User: The target is a HIRAN domain-containing protein: MIMQFHDSDETIHIPPQDIFEDLLDQVEKLQTQVDELKRLQYSNSSNARDVFLYGCELAGSQYLDLADHVVPKLHEDDPLVLMREPNNQYDEHAISVYTTGGLKLGYLPRNNNLILSRLMDEGNLLFGKTKTFHWDGKSLYLIVKVYMRA

The starting design is a 69-residue minibinder: MEDRERAKFLARKIAENMAEAPDDEDKMLELLLQFGAVTGDEDLIRHAVENYSGEDADEFLARYRRARQ

Predicted starting complex, target first:
């Protein structure tokens, strides 16, 4: 015999029609405010969790004019900005990688771009962090840790 | 608004699957199909079928399109 337990008899009363409609309006306004606060907390919140997705090697840095004096300013665990390039002629899923100072370093490799681009295009915040790097005078070897802010 | 919130939920589940269970192809297929359906993304649906199932992607998409008319 399976016993179902129903623990939701907190319904006290149904208020008069006009008061009920006012309560529904208040709930809707509160829900809107809660949703907006959640969105702001996701952007700037200390309670947000950064989900590590994977590490990958930066691609395409040899096609950029990176100056030696700018590359030495990189440090381990520096944040990296990921930007969608939906109009990229060679890869509609392209995701470029920048320093927070606006220096373009290269691209994420293509092998995960479709899924990541769709996550970003839906409005999820993806960003990177440096792991290891080496500059040989022409191209940057960089391992990027990719995160999504939950 | 409901589709927007469901898309956000699915995006997080996809990210969690990538991080924690990358070999669970059945779960990834399920998540990508749901995400593609909610966002109307047939390219993503095709990708999911081609990479995570043994089904014919053209046949799957034909059924999908018929169901949405």
């Amino acid at each position: 015999m399976i016993m179902q337990f129903h623990d939701s008899d907190e319904t006290i009363h149904i208020p008069p029609q006009d008061i009920f409609e006012d309560l529904l309006d208040q709930v809707e306004k509160l829900q809107t405010q809660v949703d907006e606060l959640k969105r702001l907390q996701y952007s700037n919140s200390s309670n947000a969790r950064d989900v590590f997705l994977y590490g990958c090697e930066l691609a395409g840095s040899q096609y950029l004019d990176l100056a030696d004096h700018v590359v030495p300013k990189l440090h381990e665990d520096d944040p990296l900005v990921l930007m969608r390039e939906p109009n990229n002629q060679y890869d509609e899923h392209a995701i470029s990688v920048y320093t927070t100072g606006g220096l373009k370093l290269g691209y994420l490799p293509r092998n995960n771009n479709l899924i990541l681009s769709r996550l970003m295009d839906e409005g999820n915040l993806l960003f990177g962090k440096t792991k290891t790097f080496h500059w040989d005078g022409k191209s940057l070897y960089l391992i990027v840790k990719v995160y999504m802010r939950a | 608004m409901e589709d927007r919130e469901r898309a956000k939920f699915l995006a997080r589940k996809i990210a969690e699957n990538m991080a924690e269970a990358p070999d669970d192809e059945d779960k990834m297929l399920e998540l990508l199909l749901q995400f593609g359906a909610v966002t109307g993304d047939e390219d993503l649906i095709r990708h999911a079928v081609e990479n995570y199932s043994g089904e014919d992607a053209d046949e799957f998409l034909a059924r999908y399109r018929r169901a949405r008319q």

Where do they meet?

Model: Binder Arg12 and Ala15, in helix 1, rest on target strand residues Ala150 and Met148. Binder helices 2 and 3 cover the target's helical Leu114, Ile115, Arg118 and Glu122. None of these binders has been made or tested; structures and outcomes alike are predictions.

User: Does Asp43Glu+Gly54Asp reduce binding to the target?

Model: No, predicted binding increases, and both mutations carry forward. In helix 3, Glu43 remains near the target's like-charged Glu92 but, in a shifted pose, gains a hydrogen bond to His93 and a salt bridge to Arg118. Loop position 54 makes no stable contact either way. Glutamate's longer reach may help, though neither mutation is isolated.

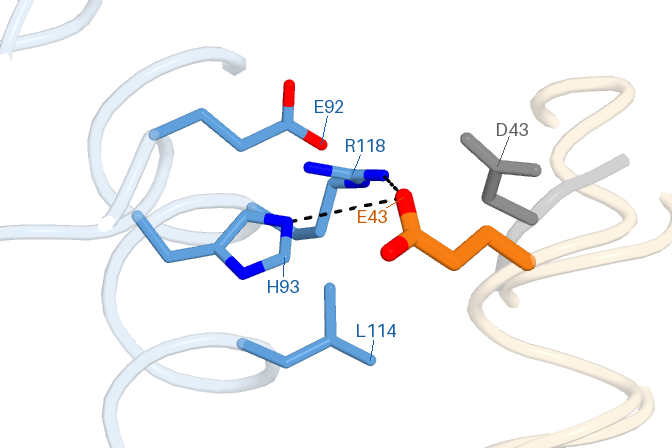
Asp43Glu, old side chain gray and new orange, with target Glu92, His93 and Arg118 in blue. Only one of the repeated predictions is pictured each time, with dashes for its possible hydrogen bonds; only those that persist from model to model count as bonds in the text.

User: Is Met18Ala+Leu29Phe expected to increase affinity over the best design so far?

Model: No; a decrease is expected. Met18 in helix 1 lies against target Tyr54, whereas alanine only grazes Leu53. Position 29 in helix 2 has no lasting target contact. Lost packing is plausible, but either mutation could be responsible.

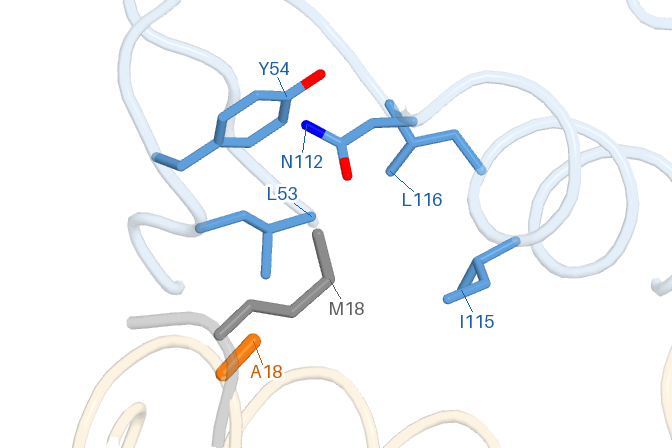
Met18Ala with target Leu53 and Tyr54.

User: Identify the impact of Ala15Phe on binding strength.

Model: Predicted strength decreases. Alanine touches target Leu53 and Met148; phenylalanine adds Leu119, Asn124 and Leu126, but the binder moves, suggesting that the ring fits poorly.

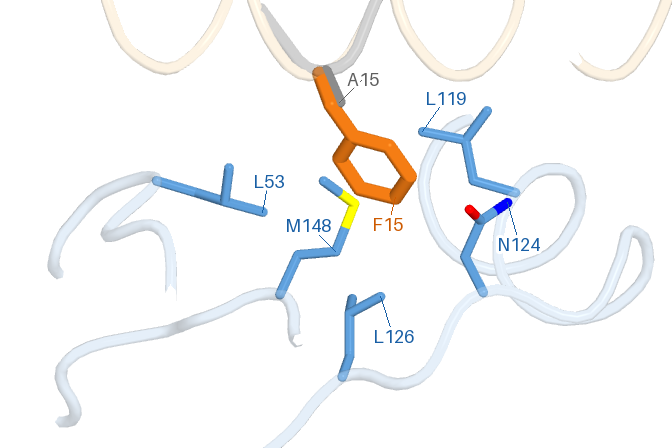
Ala15Phe overlaid in the new pose, with target Leu53, Leu119 and Met148.

User: Does Ala19Ser reduce binding?

Model: No, predicted binding rises greatly, making this the best design so far. This helix 1 position trades packing against target Leu53 for a hydrogen bond to the Phe52 backbone, a natural partner for a small hydroxyl. As the pose adjusts, binder Ala15 gains target Val51 and binder Met18 leaves target Tyr54.

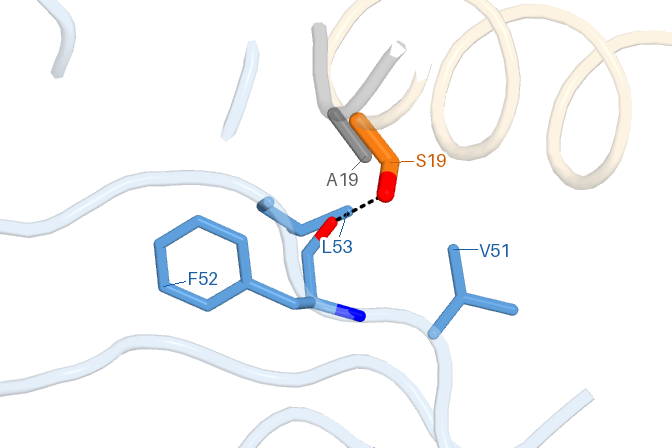
Ala19Ser with target Val51, Phe52 and Leu53.

User: Is Ala7Gln+Asp41Tyr expected to increase affinity?

Model: No; a large decrease is expected. Beforehand, Ala7 in helix 1 brushes target Glu122, and loop residue Asp41 forms a salt bridge with target Arg118. Removing that charge may hurt, but the variant has no reliable pose and the two effects cannot be separated.

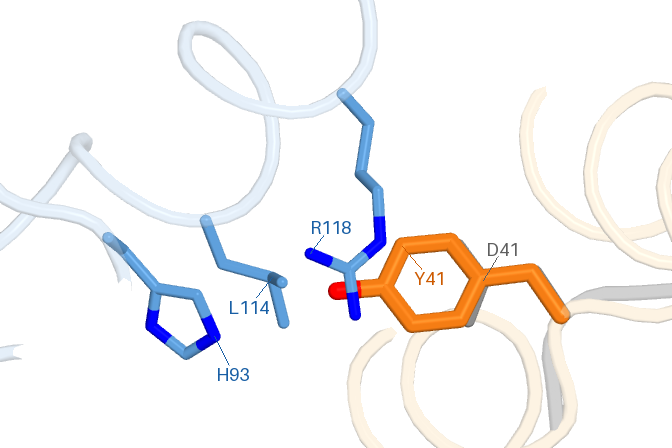
Asp41Tyr overlaid on the earlier pose, with target His93, Leu114 and Arg118.

User: Identify the impact of Ala15Met.

Model: Computed binding strength falls sharply. Alanine sits on target Val51 and Met148; methionine reaches Leu53, Leu119, Asn124 and Met148. The binder shifts, and its Arg12, Phe35 and Thr39 lose contacts, so local bulk seems to cost packing elsewhere.

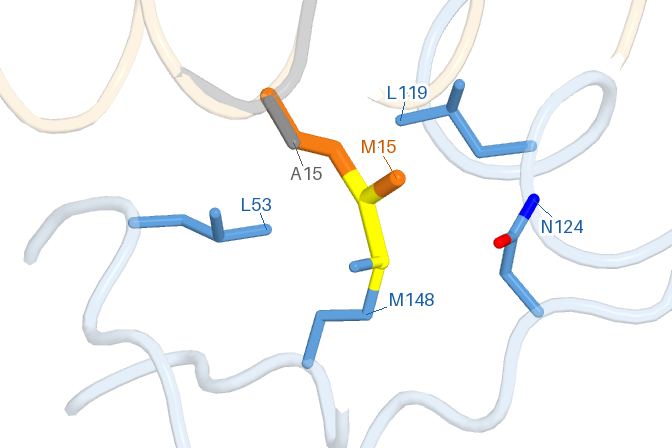
Ala15Met overlaid in the new pose, with target Leu53, Leu119 and Met148.

User: Does Ser19Tyr+Leu32Val reduce binding?

Model: Yes, predicted binding weakens. In a shifted pose, tyrosine replaces serine's hydrogen bond with packing against target Phe52 and Leu53 and a backbone-to-backbone bond with Leu53. In helix 2, the shorter valine loses most of leucine's contact with target Ile115. Either loss could matter.

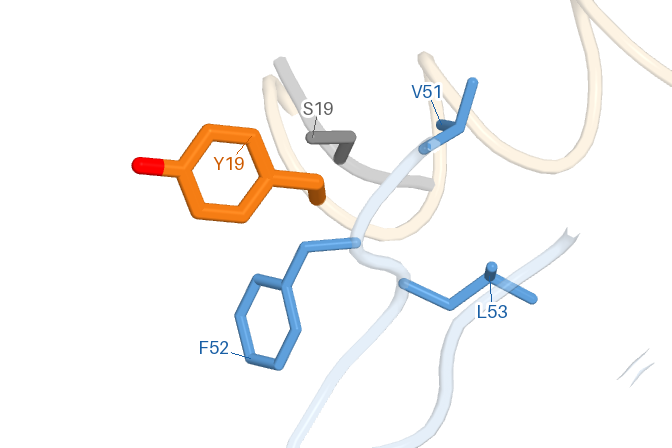
Ser19Tyr with target Val51, Phe52 and Leu53.

User: Is Ala15Lys expected to increase affinity?

Model: No; a steep decrease is expected, with no dependable pose. A long, charged side chain probably cannot settle where alanine meets the target's nonpolar Val51 and Met148.

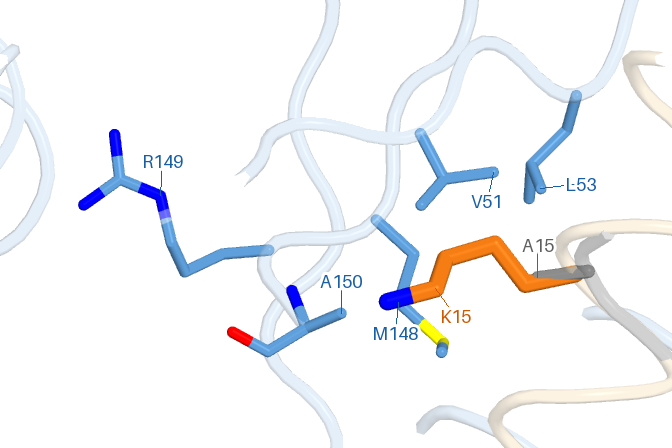
Ala15Lys overlaid on the earlier pose, with target Val51, Leu53 and Met148.

User: Identify the impact of Ala21Ser+His47Tyr.

Model: Predicted binding strength is about the same, and neither mutation is kept. In helix 3, tyrosine covers target Leu114 and Ile115 as histidine does, suggesting that either ring serves. Loop position 21 has no consistent target contact before or after.

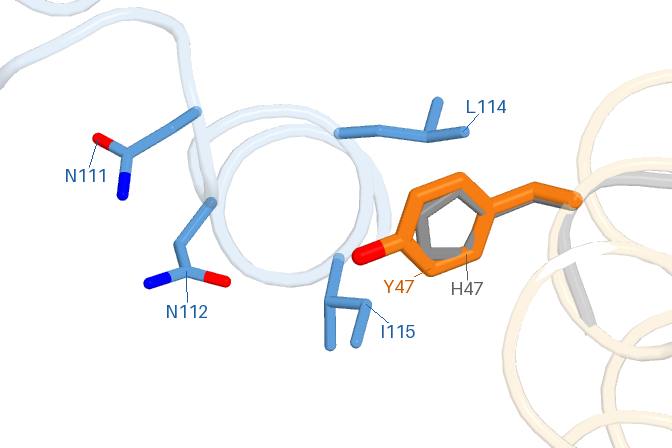
His47Tyr overlaid in the new pose, with target Leu114 and Ile115.

User: Does Ala7Tyr reduce binding?

Model: Yes, a large reduction is predicted. Both side chains merely skim target Glu122, so local contacts do not explain it. The pose changes, however: binder Arg12 leaves target Ala150, while binder Ala15 and Met18 gain target Leu53 and Tyr54. Helix 1 may be seated less well.

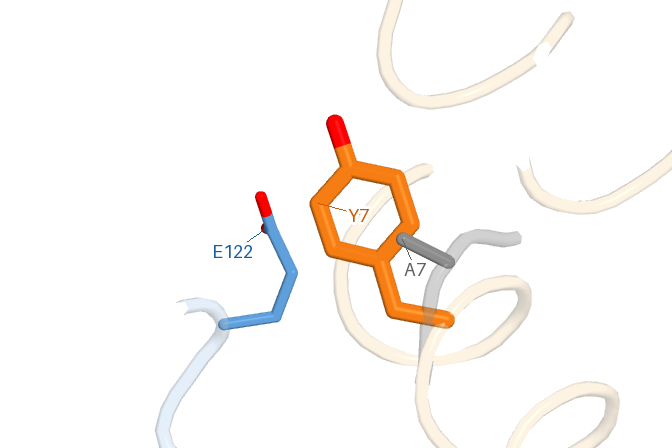
Ala7Tyr with target Glu122.

User: Is Ala15Leu expected to increase affinity?

Model: No; a large decrease is expected. Leucine keeps target Met148 and exchanges Val51 for Leu53, Leu119 and Asn124. Binder Ala11 and Met18 gain contacts, but Phe35 loses target Leu119 and Thr39 loses target Glu122. As in the methionine round, bulk appears to displace the binder.

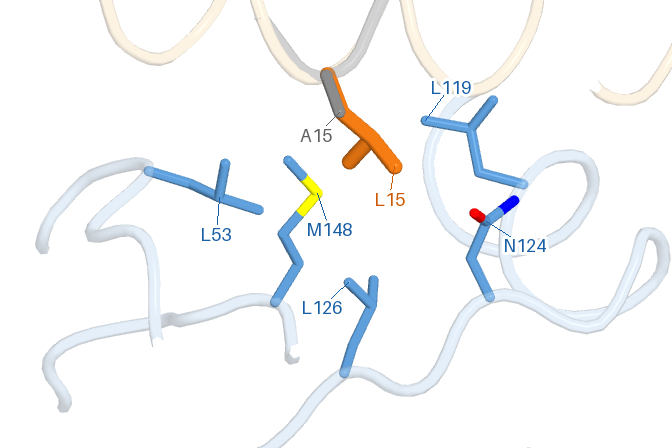
Ala15Leu overlaid in the new pose, with target Leu53, Leu119 and Met148.

User: Identify the impact of Arg12Glu.

Model: Predicted binding strength increases, and the mutation joins the best design so far. Both residues lie against target Ala150, but binder Glu16, a helical turn away, now forms a salt bridge with target Arg49. Removing a nearby positive charge may favor that pairing.

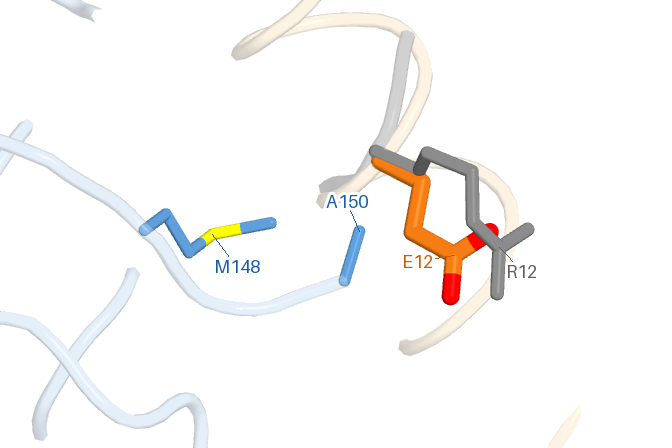
Arg12Glu with target Met148 and Ala150.

User: Does Ile14Ala reduce binding?

Model: Yes, modelled binding drops greatly, and the pose becomes uncertain. Ile14 in helix 1 only brushes target Ile115, too little to explain the loss; it might instead support the binder's own fold.

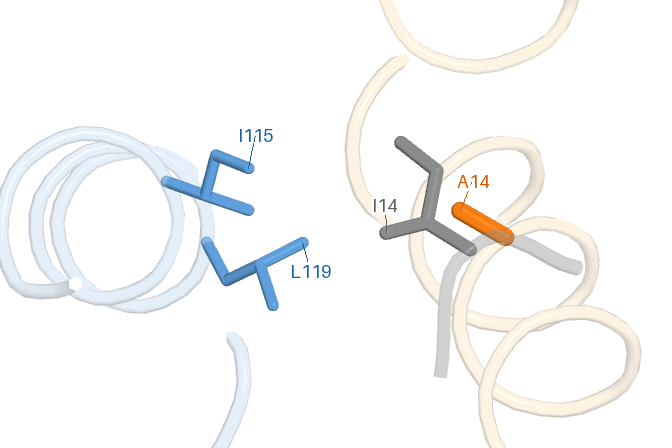
Ile14Ala overlaid on the earlier pose, with target Ile115 and Leu119.

User: Is Ser19Val expected to increase affinity?

Model: No; a large decrease is expected, with no trustworthy placement. Valine lacks a hydroxyl, so it presumably forfeits serine's hydrogen bond to the target's Phe52 backbone.

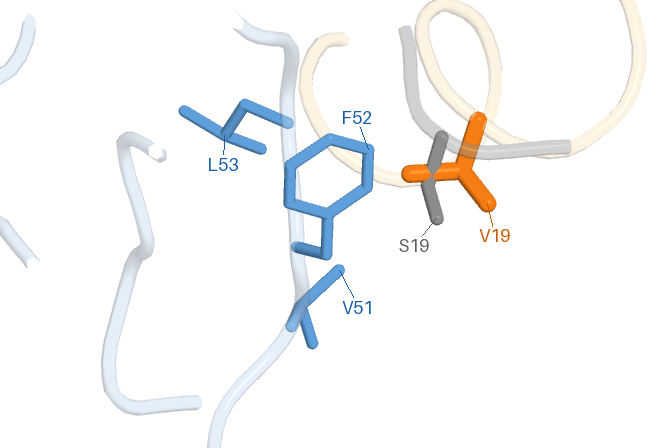
Ser19Val with target Val51, Phe52 and Leu53.

User: Identify the impact of Leu44Phe.

Model: Computed binding strength decreases. Leu44 in helix 3 lightly touches target Leu114 and Ile115, while phenylalanine presses against both and Arg118. The added contact leaves the decline unexplained.

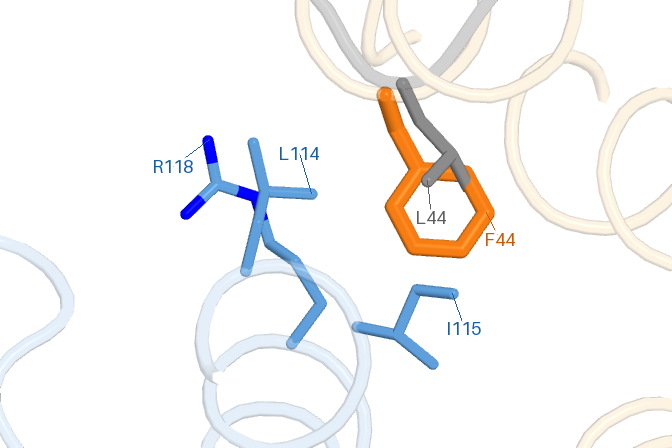
Leu44Phe with target Leu114, Ile115 and Arg118.

User: Does Asp41Glu reduce binding?

Model: Yes, a reduction is predicted. The loop keeps its salt bridge to target Arg118, but the longer acid approaches target Glu122, which may repel it. The pose shifts, and new contacts from binder Glu5 and Phe9 to target Lys38 and Leu30 apparently fail to compensate.

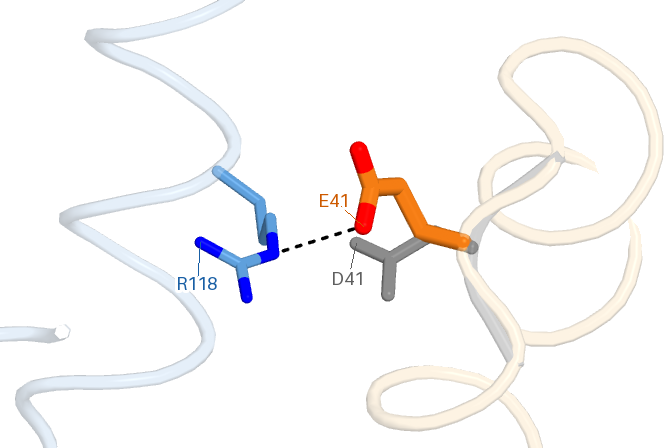
Asp41Glu overlaid in the new pose, with target Arg118.

User: Is Ala15Ile+Glu43Tyr expected to increase affinity?

Model: No; a large decrease is expected, and the pose is unresolved. Isoleucine may crowd target Val51 and Met148, while tyrosine removes the carboxylate that engages target His93 and Arg118. This round cannot divide the blame.

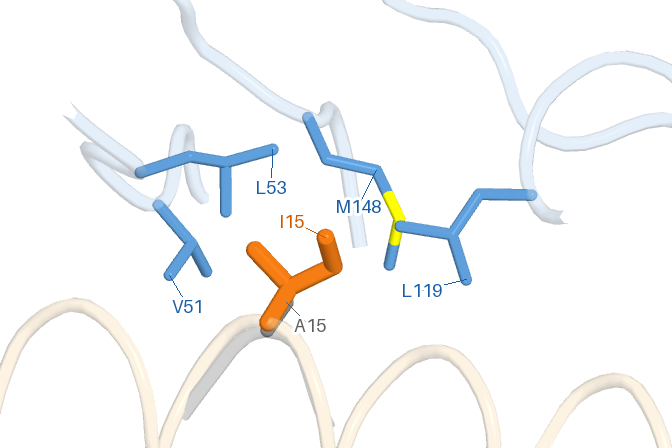
Ala15Ile overlaid on the earlier pose, with target Val51, Leu53 and Met148.

User: Which design is best overall?

Model: The one carrying Arg12Glu+Ala19Ser+Asp43Glu+Gly54Asp, predicted to bind far better than the start, with a confidently modelled interface: MEDRERAKFLAEKIAENMSEAPDDEDKMLELLLQFGAVTGDEELIRHAVENYSDEDADEFLARYRRARQ

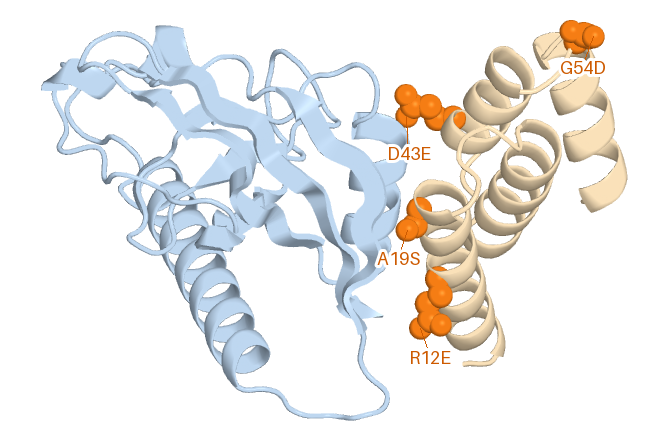
The final complex, target pale blue and binder pale orange, with side chains that differ from the start as orange spheres.

User: What does this target want from a binder?

Model: Along the target's strands, the predictions favor a small Ala15 against target Val51 and Met148, a Ser19 hydroxyl for the Phe52 backbone, and nonpolar Met18 on target Leu53. They prefer glutamate to arginine at binder position 12, with Glu16 pairing with target Arg49.

Around target Arg118 they favor two binder acids, the shorter Asp41 and the longer Glu43, which also reaches target His93. Binder Leu32 and a ring at 47 cover the target's nonpolar Leu114 and Ile115 patch, while binder Phe35 and Thr39 pack around target Leu119 and Glu122.

They disfavor bulk at binder positions 7 and 15, phenylalanine at 44, trimming Ile14, and replacing Ser19. Extra contacts alone do not assure better predicted binding; size, charge and hydrogen bonding appear to matter more.